# Antibody replacements against a HicA family toxin

The binder, an antibody Fv, covered the end of a helix, the neighbouring β-strands and a short loop on its target, a HicA family addiction module toxin from Bacteria candidate phyla. All structures and effects on binding were computed rather than measured.

Target: MKPINAEKLIKILRKHGFIVSRQKGSHMIWKNLATNTIVPVPLHGKSKPIPIGTLLAIIKQSKISKEEFKP

Starting design: VH: EVQLLESGGGVVQPGGSLRLSCAASGFTFSDDTMNWVRQAPGRGLEWVSAIDGVSGRSYYADSVKGRFTISRDNSKNTLYLQMNSLRAEDTAVYYCAKGSLLESGGLYGNTIGYWGQGTLVTVSS VL: DIVMTQSPLSLPVTPGEPASISCRSSQSLSKSGEYERLDWYLQKPGQSPQLLIYLVSKRASGVPDRFSGSGSGTDFTLKISRVEAEDVGVYYCMQLQQYPYTFGQGTRLEIK

The predicted pose of the binder on its target:
């Protein structure tokens, strides 16, 4: 899995119907209004790569196909 | 600059059909939820429908469910509204509307930040 | 469905004076610390609607600071600290907390 930055992650979540529902500390809590799926996302900088462990957890929690996150 | 241009409005009899189009430019079209909002002459705004960027999910006001179908063609940067079984109460100006703000990077949800000029649909005998 | 109710529906104002518009939702928009998705729009005569305020209190780009939004739960307010002639039009609140999205009936602001 190649690293992606926060900007790309945000676009993927947005394309799939997620919005930011609230902030919890340094995390934005994303929610899909149709499915009520919740994804906590730590955002520290647009261009910084998301750590791979964090990215895999986000993909799993989002229930978006892993293929959407590949370059 | 975000631009949204509706077309396809006109006069139609009750029970008839129309298809509205909205040509979009100035942003990455597939990034955003797109909306239709209507306004009957002399009346207030009514949200009609929305469609997610790529998920295939669409949403409707109760007043149009089963009669209207929202769709998009991301390769043509075009939003559509297929309106069937039209009724007099569907007479309105129909606005194409973009569901996120460029200034917020889309972080604060599906706020409707940009509106087209509207296209008039008149349903009368 | 969440019903949004505005008052007043008609608001004549002398230029230079403040104006206040109320919007109430039939259900609380407050939920477990989530952002309240309440927007305000202005439709000037002969124009498409334009965004003024989002997330209760955030001004959209280019909106003068004489416009402010506040409130929570079921009660929300748009205030104009000093009304100018260019502020005439119909003001709508809108909830985007859940589908279907719904607008208030509108408040017509006029110069008297």
């Amino acid at each position: 899995m190649k690293p992606i930055n926060a900007e790309k992650l945000i676009k993927i979540l947005r394309k799939h119907g997620f919005i930011v529902s609230r902030q919890k500390g340094s995390h934005m809590i994303w929610k899909n209004l149709a499915t009520n799926t919740i994804v906590p996302v730590p955002l520290h900088g647009k261009s910084k790569p998301i750590p791979i462990g964090t990215l895999l957890a986000i993909i799993k929690q989002s229930k978006i196909s892993k293929e959407e996150f590949k370059p | 600059e975000v631009q949204l241009l509706e077309s396809g409005g006109g006069v139609v009899q009750p029970g008839g059909s129309l298809r509205l189009s909205c040509a979009a430019s100035g942003f990455t079209f597939s990034d955003d939820t797109m909306n239709w909002v209507r306004q009957a002459p002399g009346r207030g705004l009514e949200w009609v429908s929305a469609i997610d960027g790529v998920s295939g999910r669409s949403y409707y006001a109760d007043s149009v469910k089963g009669r209207f179908t929202i769709s998009r063609d991301n390769s043509k940067n075009t939003l559509y509204l297929q309106m069937n079984s039209l009724r007099a109460e569907d007479t309105a100006v129909y606005y194409c509307a973009k569901g996120s703000l460029l200034e917020s990077g889309g972080l604060y949800g599906n706020t409707i930040g940009y509106w087209g000029q509207g296209t008039l649909v008149t349903v009368s005998s | 469905d969440i019903v949004m109710t505005q008052s007043p529906l008609s608001l004549p104002v002398t230029p230079g004076e403040p104006a206040s518009i109320s919007c109430r939702s039939s259900q609380s928009l407050s939920k477990s610390g989530e952002y309240e998705r309440l927007d305000w729009y202005l439709q000037k005569p002969g124009q498409s609607p334009q965004l003024l305020i989002y997330l209760v209190s955030k001004r959209a780009s280019g909106v003068p600071d004489r416009f402010s939004g506040s409130g929570s739960g079921t009660d929300f307010t748009l205030k104009i600290s000093r009304v100018e002639a260019e502020d005439v039009g119909v003001y709508y609140c809108m909830q985007l907390q859940q589908y279907p999205y719904t607008f208030g009936q509108g408040t017509r602001l006029e110069i008297k």

Numbering runs sequentially along each chain. Antibody residues are marked HC (heavy chain) or LC (light chain), and all others are the target's. At the start, HC acids faced Arg14 and Lys15 on the helix, while LC CDR1 lay along the strand from Ile19 to Arg22.

## Round 1

Phenylalanine went in place of HC Gly109, which grazed Ile19, and tryptophan in place of LC Tyr99, which rested on Leu33. Predicted affinity fell. HC Phe109 reached Val20, but LC Trp99 found no stable partner, and the binder shifted, losing two backbone hydrogen bonds to Lys15. Added bulk at either site may have displaced it.

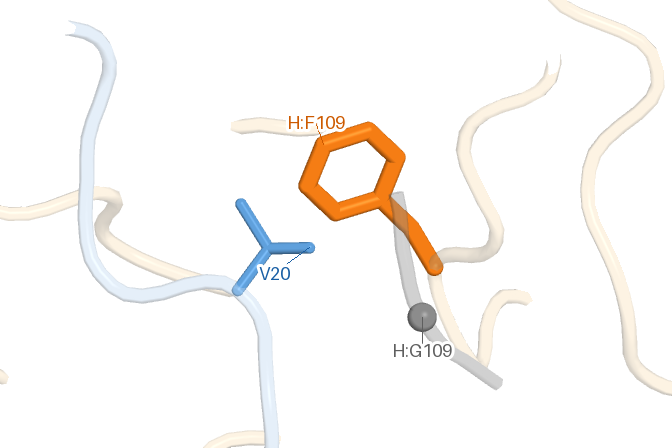
Phenylalanine in place of HC Gly109 near Val20, with the old residue gray, the new orange and the target blue. Throughout, dashed lines are the polar contacts of just the one model drawn; the text follows the consensus of the predictions, so the two can differ.

## Round 2

HC Arg57 in CDR2 lightly touched His16, Asn32, Ala34 and Thr35, and was replaced by aspartate. This was expected to hurt badly. No reliable binding arrangement emerged, so the cause is uncertain, though another acid close to HC Asp52 may have been unfavorable.

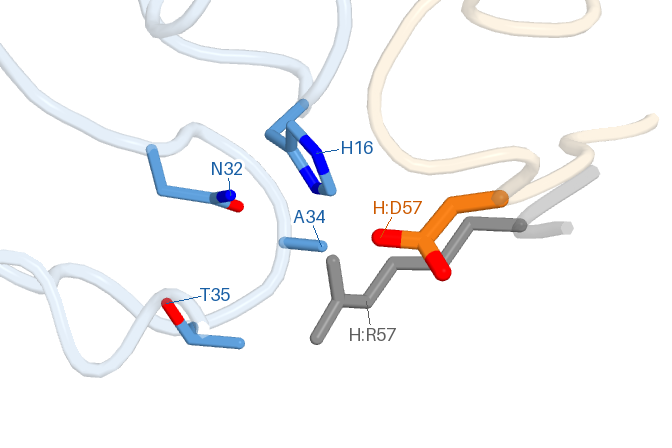
Aspartate in place of HC Arg57, with His16, Asn32, Ala34 and Thr35.

## Round 3

Next came phenylalanine in place of LC Tyr35, which lay against Val20, Ser21 and Arg22 and shared a backbone hydrogen bond with Ser21. Predicted affinity rose, making this the working design. Those contacts survived, and HC Asn110 now packed against Ile19. The ring probably suited this strand better without a hydroxyl, which is costly to bury unpaired.

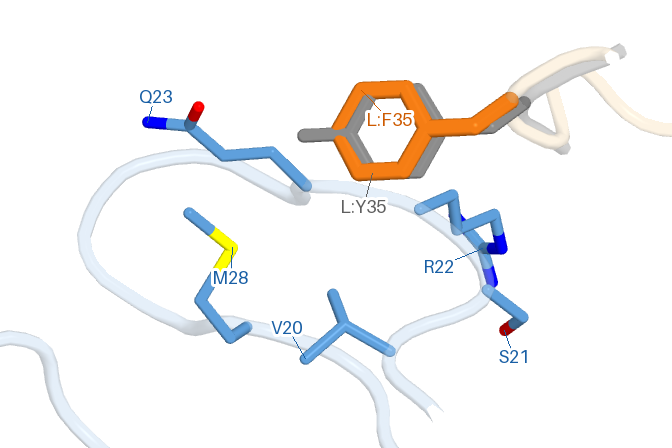
Phenylalanine in place of LC Tyr35, with Val20 to Gln23 and Met28.

## Round 4

Isoleucine was tried in place of HC Gly109, the CDR3 residue skimming Ile19. Predicted affinity dropped steeply. The new side chain made no lasting target contact. Together with round 1, this suggested that the loop needed glycine's small size or backbone freedom.

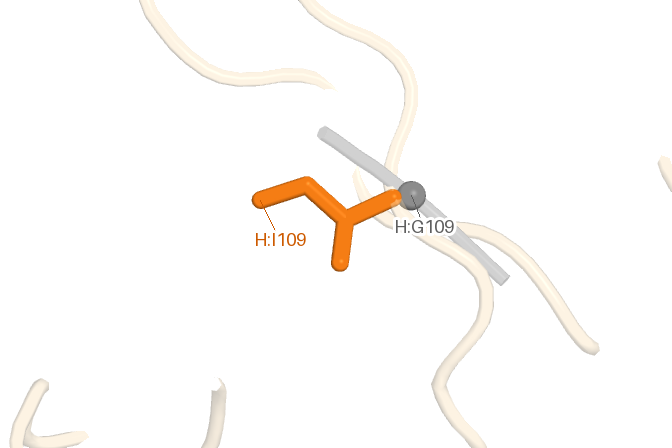
Isoleucine in place of HC Gly109.

## Round 5

This round put phenylalanine in place of HC Tyr59, which packed against Ala34, and tryptophan in place of LC Tyr101, which brushed Leu33. The pair was expected to hurt greatly. The complex could not be modelled with confidence, and neither replacement could be blamed individually.

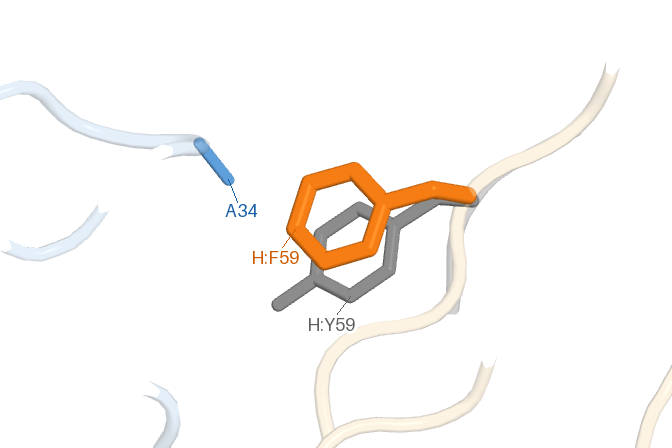
Phenylalanine in place of HC Tyr59, with Ala34.

## Round 6

LC Tyr101, with its slight touch on Leu33, was changed alone to leucine. A large fall in predicted affinity followed. Leucine held no consistent target contact, LC Tyr99 lost Leu33, and HC Asn110 lost Ile19. The tyrosine may have been supporting the neighbouring loops.

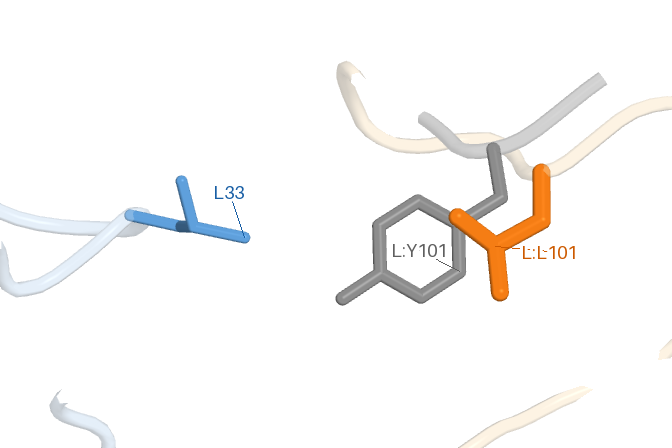
Leucine in place of LC Tyr101, with Leu33.

## Round 7

Tyrosine went in place of HC Ser30, a CDR1 residue just within reach of Lys15. Predicted affinity held about level, and the working design kept serine. The ring packed against Lys15, but HC Asp31 lost its salt bridge to that lysine, so gains and losses may have cancelled.

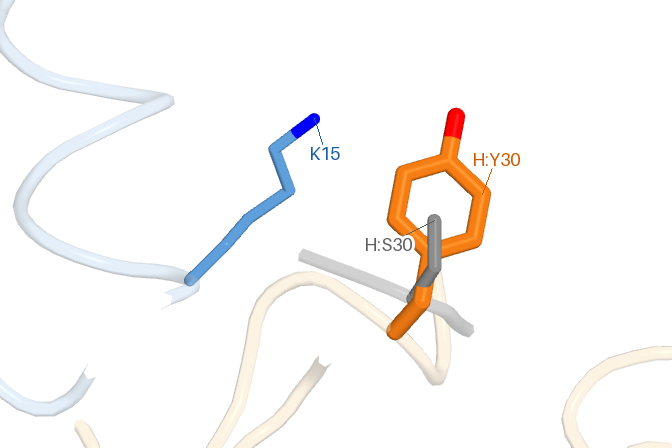
Tyrosine in place of HC Ser30, with Lys15.

## Round 8

LC Arg37 packed against Ile19 and hydrogen-bonded to the Val20 backbone before proline took its place. Predicted affinity fell sharply. No trustworthy complex resulted. Proline cannot donate that hydrogen bond, and its rigid ring could also have distorted LC CDR1.

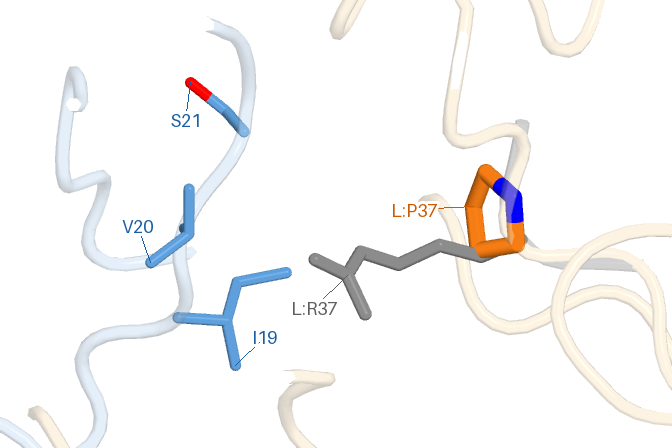
Proline in place of LC Arg37, with Ile19, Val20 and Ser21.

## Round 9

Valine was put in place of HC Ser100, which had marginal contact with Arg14. The change was expected to hurt considerably. The binder's placement became uncertain, leaving no contacts to explain why. A branched, nonpolar side chain may fit poorly near the base of HC CDR3.

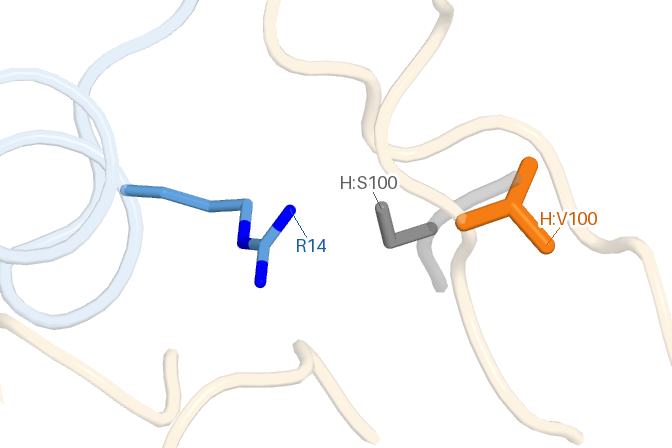
Valine in place of HC Ser100, with Arg14.

## Round 10

LC Glu34 lay against Ser21 and formed a salt bridge with the target's Lys31. With histidine in its place, predicted affinity fell a long way. There was no dependable structure to inspect, but losing the negative charge opposite that lysine was a plausible cause.

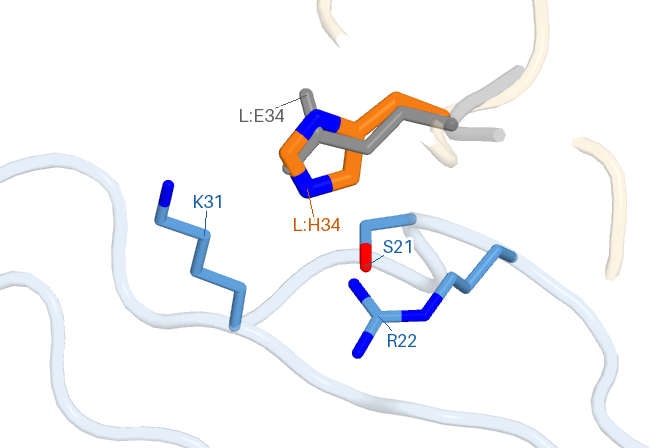
Histidine in place of LC Glu34, with the target's Ser21, Arg22 and Lys31.

## Round 11

Two CDR2 replacements came together: glutamate in place of HC Asp52, which skimmed Lys15, His16 and Gly17, and tyrosine in place of HC Arg57, which grazed Asn32, Ala34 and Thr35. The pair was expected to help, and both entered the working design.

HC Glu52 packed against His16 and Gly17 and hydrogen-bonded to Asn32, while HC Tyr57 had no persistent target contact. Elsewhere, HC Ser30 gained a hydrogen bond to Lys15. Glutamate's extra methylene plausibly supplied useful reach, although neither replacement was tested alone.

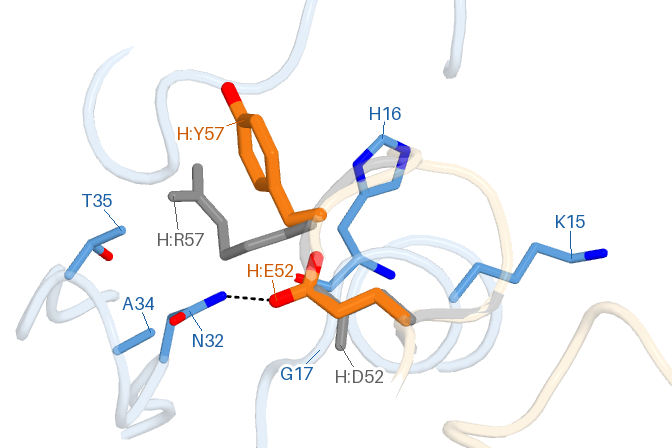
Glutamate in place of HC Asp52 and tyrosine in place of HC Arg57, with Lys15 to Gly17, Asn32, Ala34 and Thr35.

## Round 12

Isoleucine went in place of HC Leu107, which by then packed against Met28. Predicted affinity rose, and the replacement was carried forward. Isoleucine itself only brushed Gln23, but its neighbours HC Gly106 and HC Tyr108 gained backbone hydrogen bonds to that residue, while HC Tyr108 gave up Arg14, Trp30 and its backbone bond with Val20. Branching nearer the backbone probably reshaped the loop.

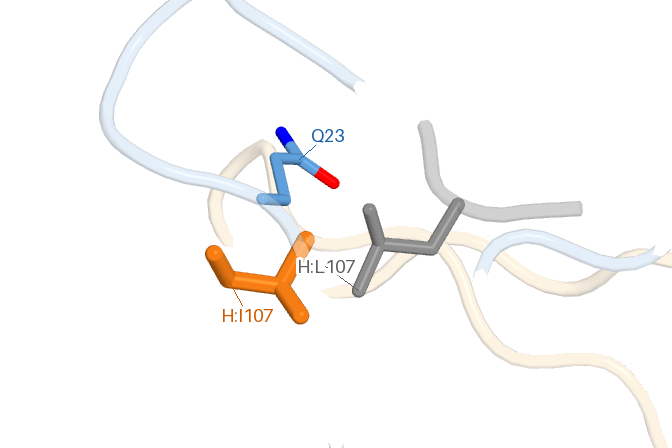
Isoleucine in place of HC Leu107, with Gln23.

## Round 13

Valine was tried in place of HC Leu101, which packed against Arg14 and Trp30, along with methionine in place of LC Phe35, which covered Val20 to Gln23. Together they lowered predicted affinity. Valine no longer reached Trp30, and methionine lost Val20. Either loss of hydrophobic packing could have outweighed a new salt bridge between HC Glu103 and Lys46.

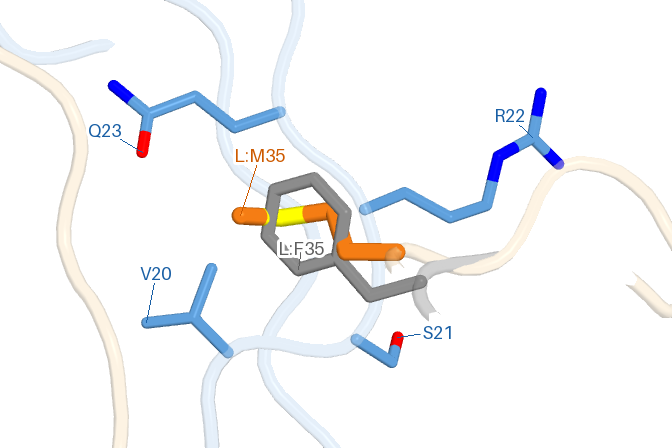
Methionine in place of LC Phe35, with Val20 to Gln23.

## Round 14

Threonine went in place of LC Glu34, the partner of the target's Ser21 and Lys31. This was expected to hurt severely. Threonine only grazed Ser21 and Arg22, and the salt bridge was gone. Histidine had also removed the acid, which pointed to the charge as the important feature.

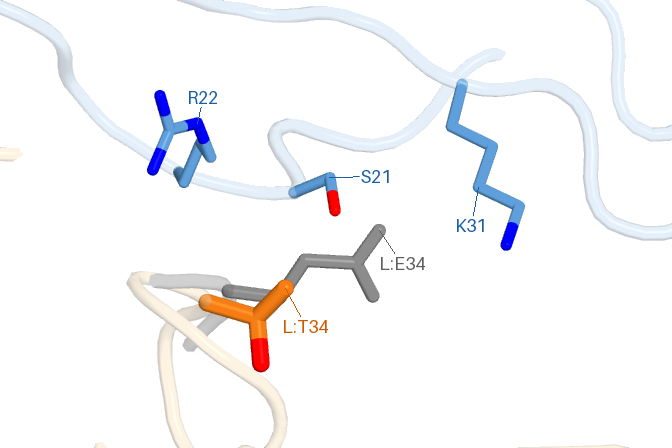
Threonine in place of LC Glu34, with the target's Ser21, Arg22 and Lys31.

## Round 15

Alanine took the place of HC Leu101, which sat on Arg14 and Trp30. Alongside it came tryptophan in place of HC Tyr108, which packed against Val20 and Met28 and made a backbone hydrogen bond to Gln23. Predicted affinity declined.

Tryptophan spread over Ile10, Arg14, Val20 and Trp30, but alanine scarcely reached Arg14, and the loop's hydrogen bonds to Gln23 disappeared. Broader packing apparently did not repay those losses, though the two replacements' effects could not be separated.

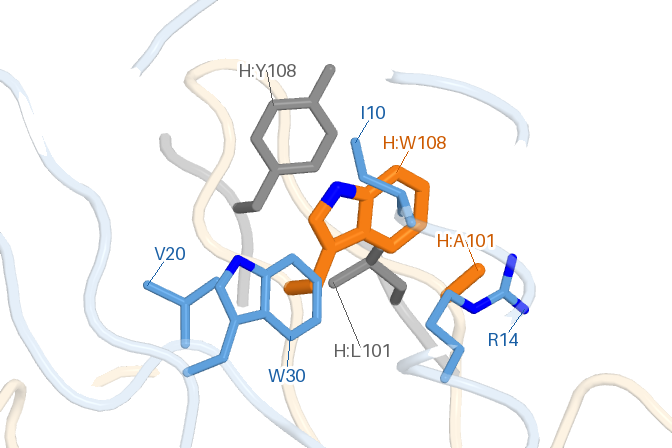
Tryptophan in place of HC Tyr108 and alanine in place of HC Leu101, with Ile10, Arg14, Val20 and Trp30.

## Round 16

HC Asn110 packed against Ile19 and hydrogen-bonded to the Val20 backbone. Valine in its place brought a steep fall in predicted affinity. It kept the packing but could not make the hydrogen bond, and HC bonds to Lys15 and Gln23 were also lost. The amide likely anchored the loop to the strand.

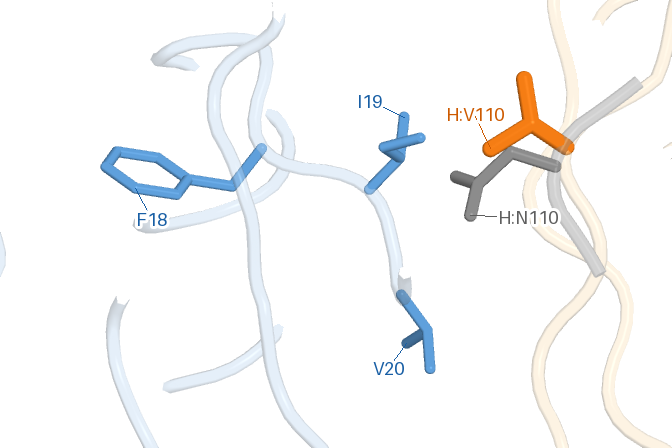
Valine in place of HC Asn110, with Phe18, Ile19 and Val20.

## What this target wants from a binder

The best design came from round 12 and carried LC Phe35, HC Glu52, HC Tyr57 and HC Ile107. Its interface was modelled confidently, and its predicted affinity was far above that of the starting design.

Final design: VH: EVQLLESGGGVVQPGGSLRLSCAASGFTFSDDTMNWVRQAPGRGLEWVSAIEGVSGYSYYADSVKGRFTISRDNSKNTLYLQMNSLRAEDTAVYYCAKGSLLESGGIYGNTIGYWGQGTLVTVSS VL: DIVMTQSPLSLPVTPGEPASISCRSSQSLSKSGEFERLDWYLQKPGQSPQLLIYLVSKRASGVPDRFSGSGSGTDFTLKISRVEAEDVGVYYCMQLQQYPYTFGQGTRLEIK

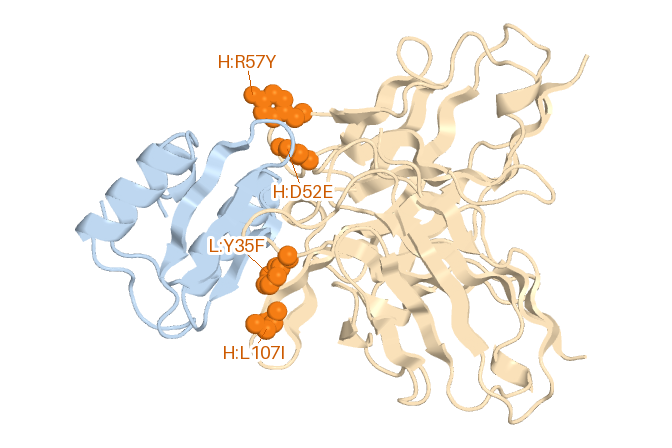
The final complex, with the target pale blue, the binder pale orange and the replaced side chains as orange spheres.

The predictions favored acids opposite the target's basic residues: HC Asp31 at Lys11 and Lys15, HC Asp32 at Arg14, and especially LC Glu34 at Lys31. Along the strand, they favored a plain aromatic ring at LC 35 and a hydrogen-bonding amide at HC 110. Designs that kept HC Leu101 against Trp30 fared better, though it was only changed in pairs. Isoleucine was preferred at HC 107, with its neighbours bonded to Gln23, and so was the pairing of HC Glu52, reaching Asn32, with HC Tyr57.

The predictions argued against bulk at HC Gly109, valine at HC Ser100, aspartate at HC 57, proline at LC Arg37 and leucine at LC Tyr101. Most of those positions had only slight contact with the target, so a light touch did not mean a residue was free to change.